# A helical minibinder against a bacterial SET domain-containing protein

The site on this bacterial SET domain-containing protein posed a mixed chemical problem. Hydrophobic side chains lay among acidic and basic ones, alongside the backbone groups of strands and loops. A binder had to cover the greasy patches without stranding the polar groups between them.

Target sequence: MLLCKTILEKSPIHGIGVFAACDIPKGTVIWEFTDGFDQEISAGLIEGLPAPARDCILKYAYRKPDSDLYVHCADDTRFFNHSENPTITSTSVDGPDIAACDIRAGEELTIDYRSYDADWERKLRSF

Starting binder sequence: GFDYRNLGENPEERRSDILELLRALSEQISMYESALAYWQSRLAEAKRNAEDYIKVEKAVNRAKEFIASEREQVEELERLL

A model of the two together, with the target as the first chain:
């Protein structure tokens, strides 16, 4: 779940993006997996879903490295755009996402998909 | 309110961008409202386990804060139509 105030706006990177609603100091926890809100879903369960539901989950969920587990975020974090010079960084596979630098209100929150999503290559090709 | 800086410059593009944002926010509010209802039900059941109660109460409060924030964004975007 997001732990800071954000605004959705059209992104100059792609589609809709997530933007800081206030200044965020470097090291601030931006997002953490929240049991009962965010979902951890097995590949086997996803394969058993009807195609529309499966395609929707695979569009937004990320796949944990070295795992058959997907994480489906239930909030605006699904709109985080990719950047090779991100404003957010993942601390570990199961750790929270933190501000990689001081972020000013109005700046887009971006993350390097390659740092946390085993399906990053497929997702970047569809941009 | 937040200054929307990336909306389309011509009236049709601007309106289309605003409507797209309103659809995304409406969907997100609905998701948070569903989560809030679930956690409020869990809160009633979790009252005997202090650790679980604190986690669920925190999730309830966050959901309420985000619903309020998303509704403010909807109101601002509706003013811009």
């Amino acid at each position: 779940m997001l732990l800071c105030k954000t605004i959705l706006e059209k992104s100059p990177i792609h589609g809709i993006g997530v933007f800081a609603a206030c200044d965020i100091p470097k090291g601030t926890v931006i997002w953490e997996f929240t049991d009962g809100f965010d979902q951890e879903i097995s590949a086997g369960l996803i394969e058993g879903l009807p195609a529309p539901a499966r395609d929707c989950i695979l569009k937004y969920a990320y796949r944990k490295p070295d795992s058959d587990l997907y994480v489906h975020c239930a909030d605006d974090t699904r709109f985080f755009n990719h950047s090779e010079n991100p404003t957010i960084t993942s601390t570990s596979v199961d750790g929270p996402d933190i501000a990689a630098c001081d972020i000013r209100a109005g700046e887009e929150l971006t993350i390097d998909y390659r740092s946390y999503d085993a399906d990053w290559e497929r997702k970047l090709r569809s941009f | 309110g937040f200054d929307y800086r990336n909306l389309g410059e011509n009236p049709e593009e601007r309106r289309s961008d605003i409507l797209e944002l309103l659809r995304a926010l409406s969907e997100q509010i609905s998701m948070y409202e569903s989560a809030l209802a679930y956690w409020q039900s869990r809160l009633a059941e979790a009252k005997r386990n202090a650790e679980d109660y604190i986690k669920v109460e925190k999730a309830v409060n966050r959901a309420k804060e985000f619903i309020a924030s998303e509704r403010e964004q909807v109101e601002e975007l509706e003013r811009l139509l």

Every structure and outcome here was predicted, and nothing was measured. The 81-residue binder met the target through an N-terminal loop and two helices. Each candidate was made from the best design so far, initially the starting sequence, and compared with it.

## The two helices

Once Q to V at position 73 was made, the predicted interaction with the target was undermined. On helix 2, the glutamine had rested against target I7 and hydrogen bonded to the backbone of L8. Valine kept the I7 contact, but its side chain could not make the bond, a likely reason for the decline. Q73 stayed.

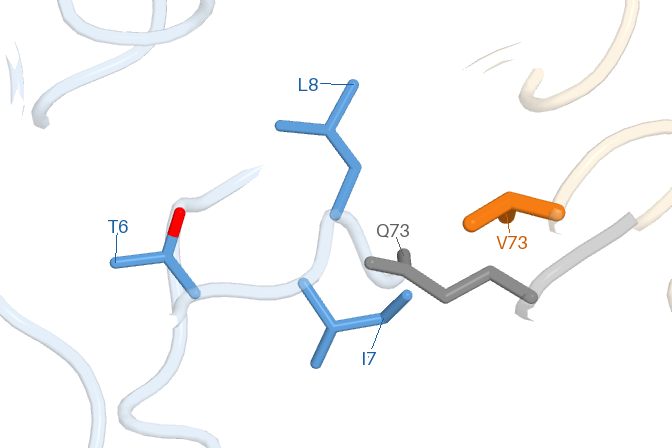
Q to V at position 73 beside target I7 and L8, with the old side chain gray, the new one orange and target residues blue. Throughout, dashed lines are the polar contacts of just the one model drawn; the description keeps to bonds found in a majority of the models.

After E to M at position 20 and Y to T at position 38, the binder showed a loss in predicted affinity. On helix 1, methionine kept the contact with target I16 and added K10, while threonine gave up tyrosine's glancing contact with G36. Neither mutation could be blamed alone, and both were dropped.

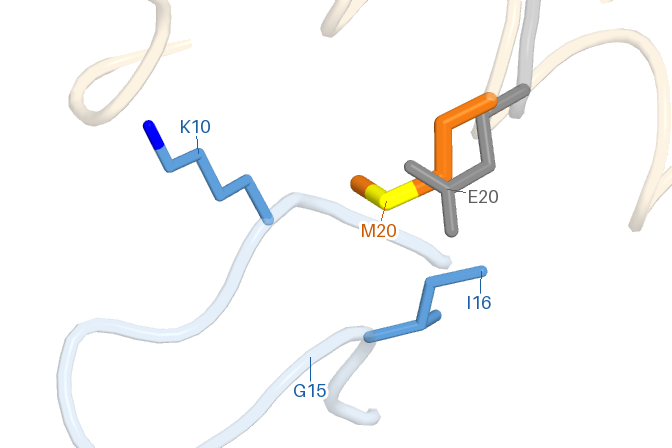
E to M at position 20, with target K10, G15 and I16.

With R to H at position 62 in place, the modelled binder appeared to underperform the best design so far. Arginine had reached from helix 2 to target M1 and L3, whereas the shorter histidine lay against F37 and bonded to its backbone. Helix 1 also lost contacts with target I16, A74 and D75, suggesting a less favorable seating. R62 was retained.

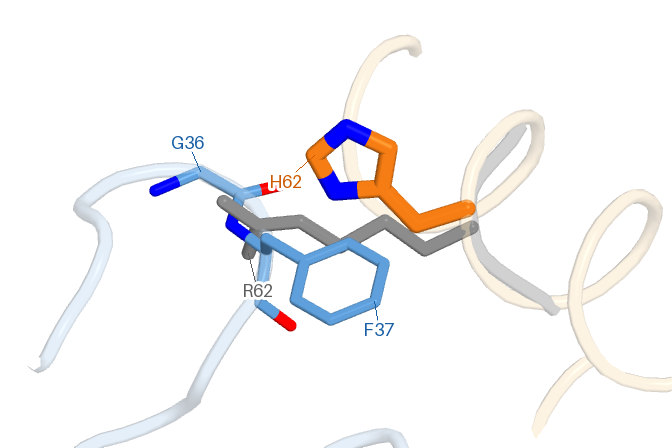
R to H at position 62 near target G36 and F37, with the old binder laid onto the new pose.

For the binder carrying E to R at position 27, predicted association was strongly disfavored. The helix 1 glutamate had formed a salt bridge with target R78, and the candidate could not be placed reliably on the target. Repulsion between two arginines was a plausible cause. E27 was kept.

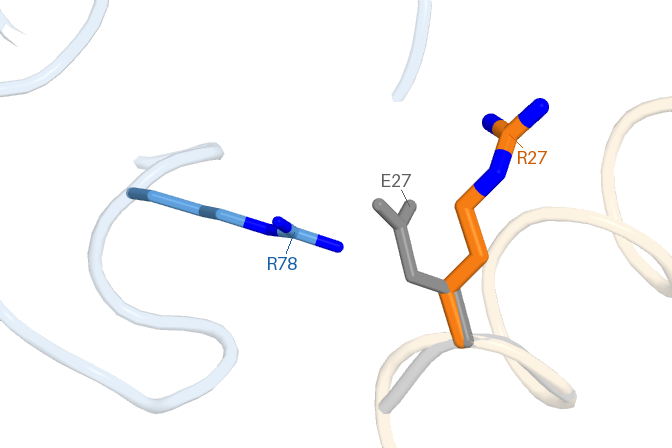
E to R at position 27 near target R78, with the candidate laid onto the earlier design's pose.

## The target's E9 strand and D76 region

Once Y to S at position 4 and R to L at position 5 were made, the computed interaction was severely undermined. Tyrosine had covered target I7 and E9, and arginine had made a backbone hydrogen bond to E9. Both replacements only grazed E9. Binder N6 also lost its hold on that residue, and binder F66 left target M1. The loop seemed to have loosened, and the pair was discarded.

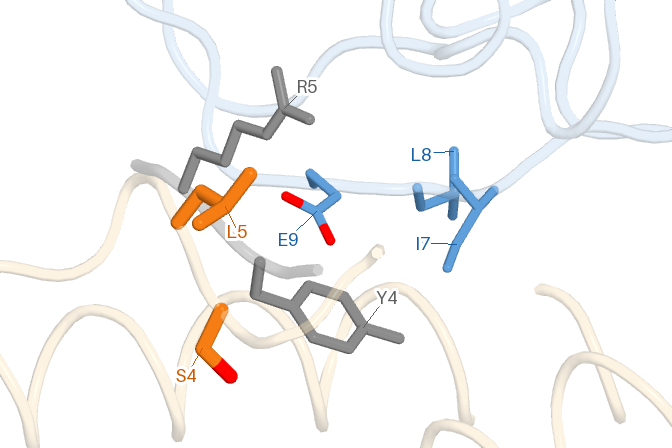
Y to S at position 4 and R to L at position 5, along target I7, L8 and E9.

After Q to R at position 28, the binder lost predicted affinity. Glutamine had bonded to the backbone of target A74 and nestled against D75 and D76. Arginine formed a salt bridge with D76 and reached target T6 and L8, while binder W39 lost its bond to target G36. The new contacts apparently did not repay the loss of the original fit, so Q28 stayed.

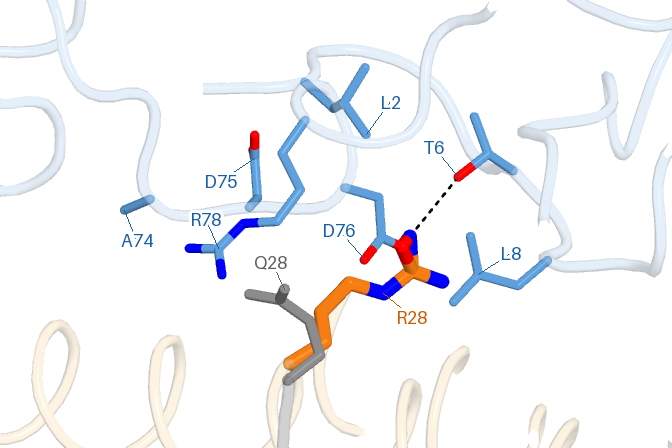
Q to R at position 28 among target T6, L8, A74, D75 and D76.

With E to Y at position 70 and Q to M at position 73 in place, the binder was predicted to fall far short of the best design so far. Tyrosine replaced a like charge near target D76 with a hydrogen bond and packing, which looked helpful. Methionine, however, touched target I7 without bonding to L8, and binder Q28 lost its bond to target A74. The missing L8 bond echoed the valine candidate, although tyrosine's share remained unknown. Neither mutation was kept.

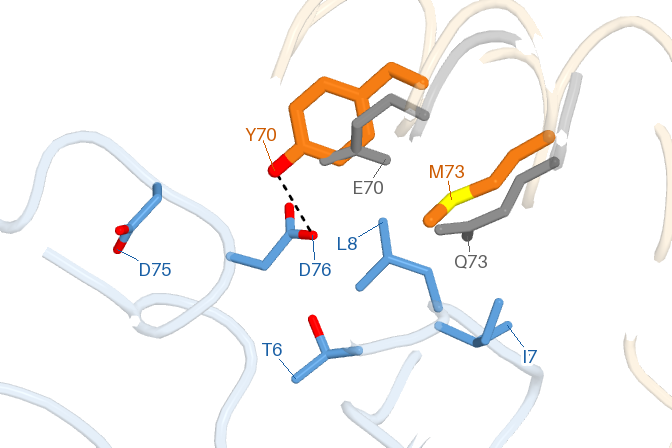
E to Y at position 70 and Q to M at position 73, with target I7, L8 and D76.

## The binder's N-terminal loop

For the binder carrying N to S at position 6, modelled association was disfavored. Serine preserved the backbone hydrogen bond to target E9 and still touched K10, but lost asparagine's packing against E9 and its bond to the K10 backbone. Binder W39 also lost its bond to target G36. Serine was probably too short for this position, and N6 remained.

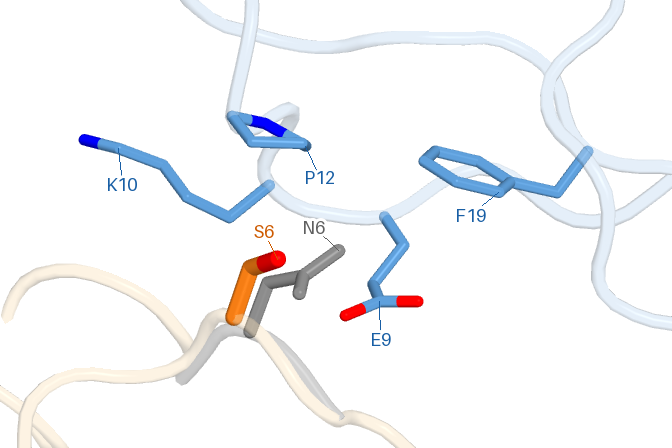
N to S at position 6 beside target E9, K10 and P12.

After F to M at position 2 and N to D at position 6, computed affinity fell. Phenylalanine had touched target I7, E9 and G106, while methionine reached only I7. Aspartate kept the K10 packing but neither of asparagine's hydrogen bonds. Binder R5 lost its bond to target E9, and binder D3 came near that like charge. A more acidic loop may have suited this strand poorly, and both mutations were set aside.

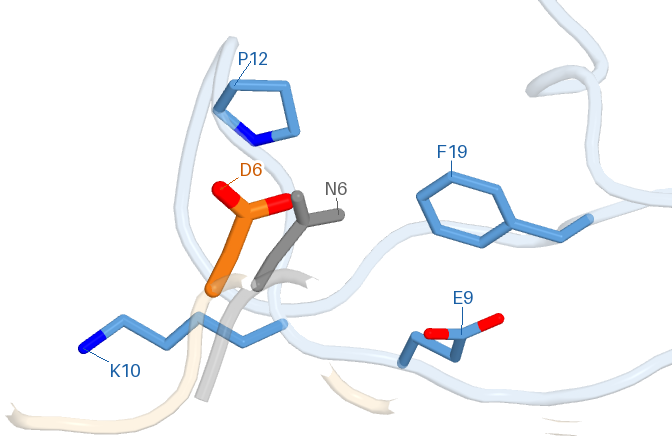
N to D at position 6 beside target E9, K10 and P12.

With F to S at position 2 in place, the modelled binder appeared to match the best design so far. Serine traded the ring's packing for a hydrogen bond to target E9. Binder Y4 left target I7, and binder R5 and N6 lost their backbone bonds to E9. The contacts did not explain this tolerance, which cautioned against blaming earlier losses on those bonds alone. F2 was retained.

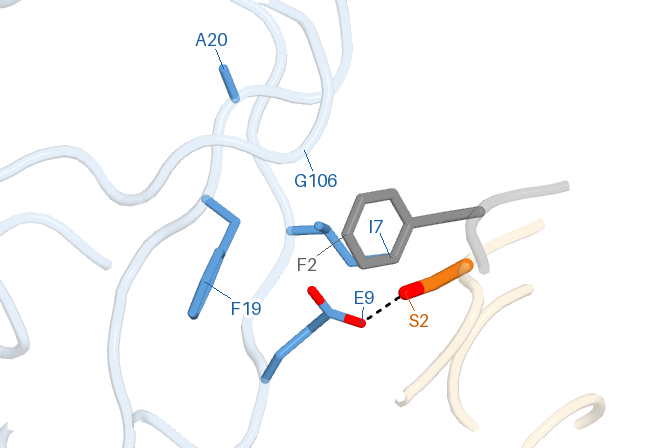
F to S at position 2, with target I7, E9, F19 and G106.

## Around the target's N-terminus, F37 and A74

For the binder carrying F to S at position 66, predicted association was heavily disfavored. The ring on helix 2 had lain against target M1 and L2, whereas serine found no lasting partner. Binder Y4 also slipped off target I7. Reduced burial of nonpolar surface was the likely cost, and F66 stayed.

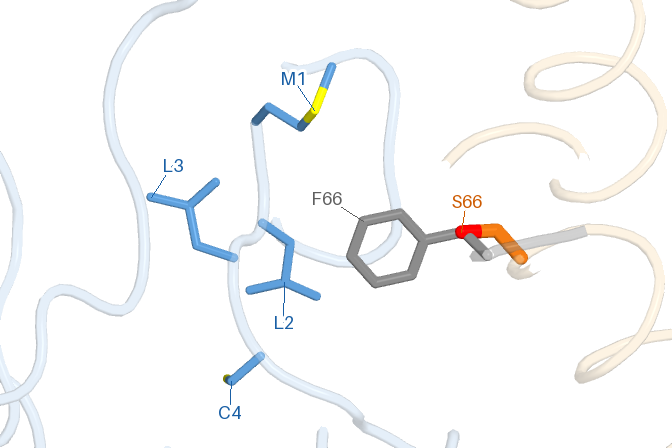
F to S at position 66 near target M1, L2 and L3.

Once D to T at position 3 and Y to W at position 32 were made, the predicted interaction was essentially preserved. Position 3 only brushed target E9 with either residue. Tryptophan kept tyrosine's contacts with target F37 and D75 and added M1, but binder F66 lost M1, and binder F2 and W39 also shed interactions. Gains and losses may have cancelled, and the pair was not carried forward.

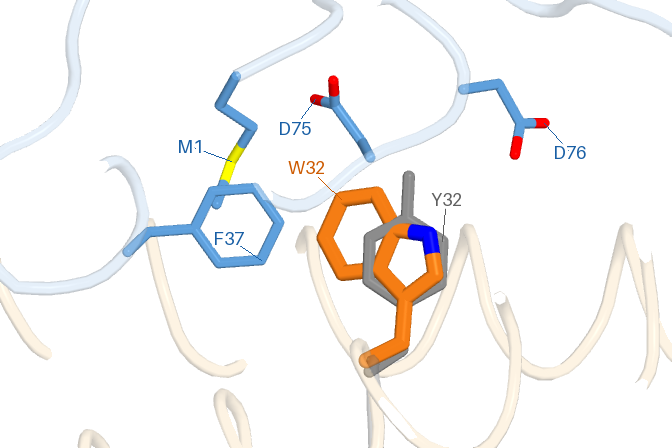
Y to W at position 32 among target M1, F37 and D75.

After L to I at position 21 and Y to S at position 32, the binder showed a gain in predicted affinity. Isoleucine held target L8 and E9 but released I16. Serine exchanged tyrosine's packing for a hydrogen bond to the backbone of target A74. Binder A63 now met target F37, and binder F66 moved from M1 and L2 to D75 and D76, so its earlier partners were not essential. Removing the bulky ring may have let helix 2 settle closer, though neither mutation was tested alone. Both were carried forward.

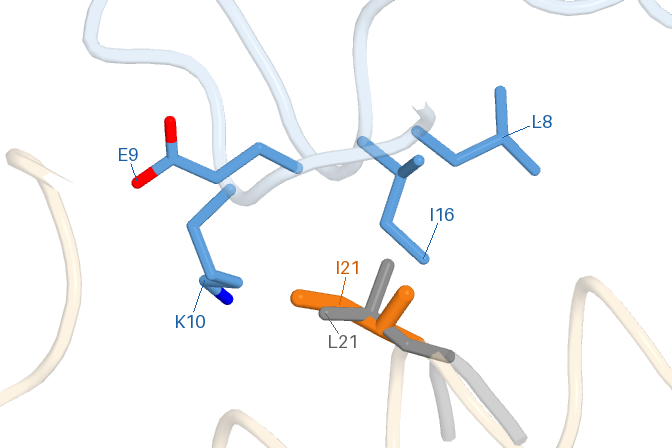
L to I at position 21, with target L8, E9 and I16.

With Q to T at position 28 in place, the binder was predicted to outbind this new best design. There, glutamine had bonded to target R78 and the backbones of A74 and D75. Threonine stayed against D75 and D76 and bonded to D76 and R78. Nearby, binder A24 gained a backbone bond to target R78, while binder M31 and S32 picked up target A74 and F37, respectively. A compact polar residue seemed to allow a closer fit, consistent with the earlier setback for the long arginine. T28 was adopted.

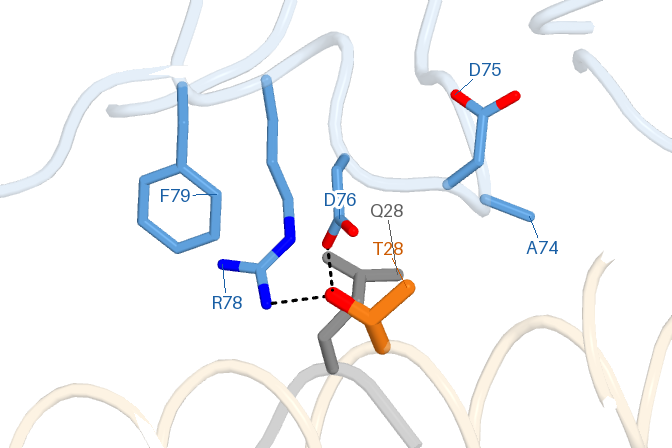
Q to T at position 28 among target A74, D75, D76 and R78.

## The edges of the interface

For the binder carrying E to W at position 27 and W to Y at position 39, computed association was on par with the best design so far. W27 lay against target R78 in place of the salt bridge, and binder A24, T28 and M31 lost interactions with that arginine. Y39 covered less of the target loop than tryptophan but bonded to the backbone of F37 as well as D35. Aromatic packing against a cation may have partly replaced the charge pair, or the mutations may have offset each other. Neither was kept.

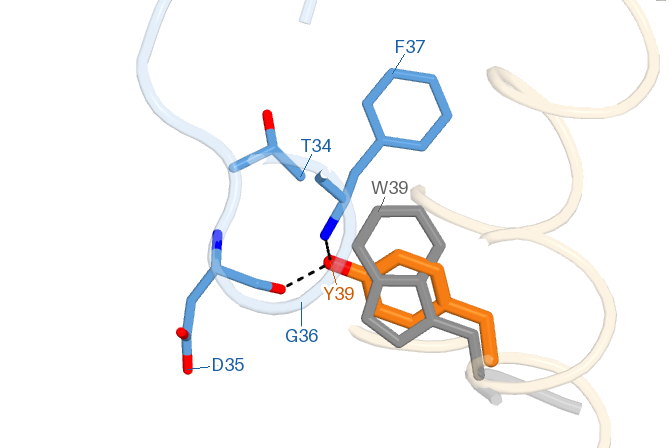
W to Y at position 39 along target T34, D35, G36 and F37.

Once R to K at position 5 was made, the modelled interaction was about unchanged. Both residues bonded to target E9 through the backbone and carried a positive charge, which probably explained the indifference. R5 stayed.

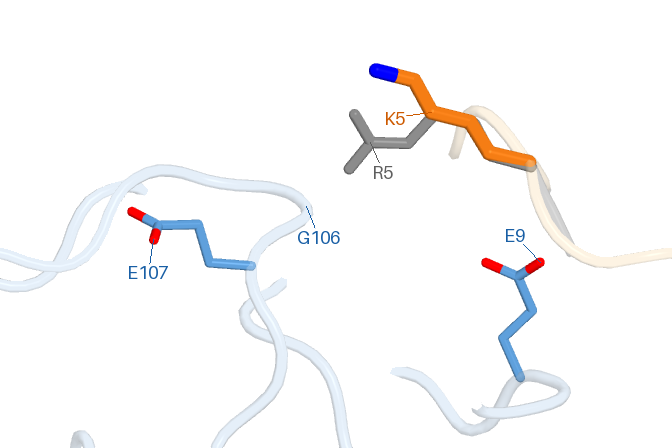
R to K at position 5 near target E9, G106 and E107.

After W to L at position 39, the binder gained predicted affinity over the best design so far. Tryptophan had spread across target T34 through F37 and bonded to the D35 backbone. Leucine touched only G36 and F37. A smaller hydrophobic residue may have fitted the loop more easily, but the contacts alone did not account for the gain. L39 was adopted.

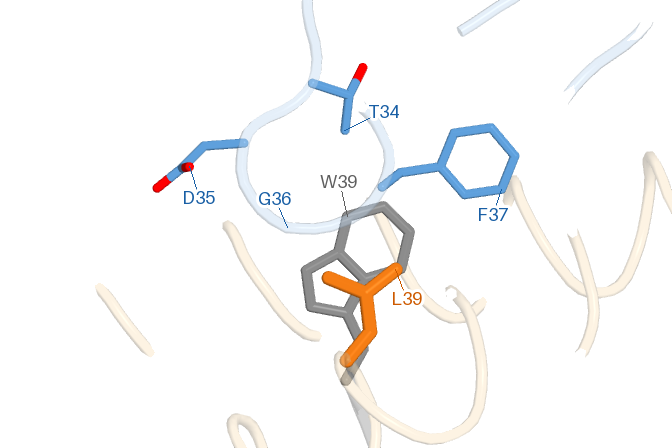
W to L at position 39 along target T34, D35, G36 and F37.

## The whole interface

The best design overall combined L to I at position 21, Q to T at position 28, Y to S at position 32 and W to L at position 39. It was predicted to bind far better than the start, with a confidently modelled interface.

Final binder sequence: GFDYRNLGENPEERRSDILEILRALSETISMSESALAYLQSRLAEAKRNAEDYIKVEKAVNRAKEFIASEREQVEELERLL

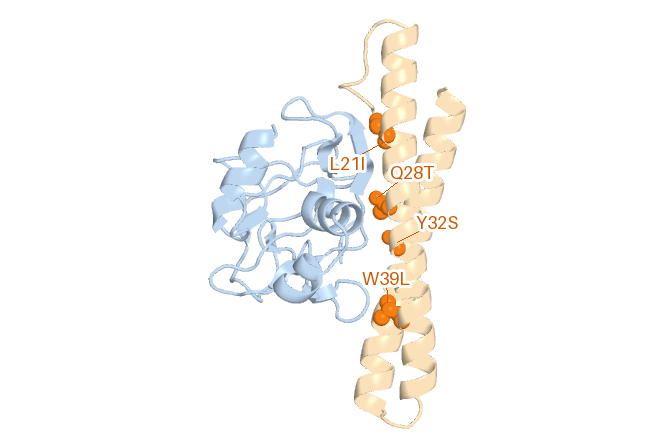
The final complex, with the target pale blue, the binder pale orange and side chains that differ from the start as orange spheres.

On helix 1, the predictions favored compact residues: threonine at 28 bonding to target D76 and R78, leucine at 39 against G36 and F37, and, as a pair, isoleucine at 21 with serine at 32. On helix 2, they favored a long arginine at 62, a large hydrophobic ring at 66 and a glutamine at 73 able to bond to the target backbone. In the loop, they favored asparagine at 6 and keeping tyrosine at 4 together with a basic residue at 5, while position 2 tolerated serine.

Glutamate at 27 suited target R78. The predictions argued against arginine at 27 or 28, a small polar residue at 66 and nonpolar replacements at 73. Extra contacts did not reliably improve predicted binding, and fit appeared to matter more than side-chain size.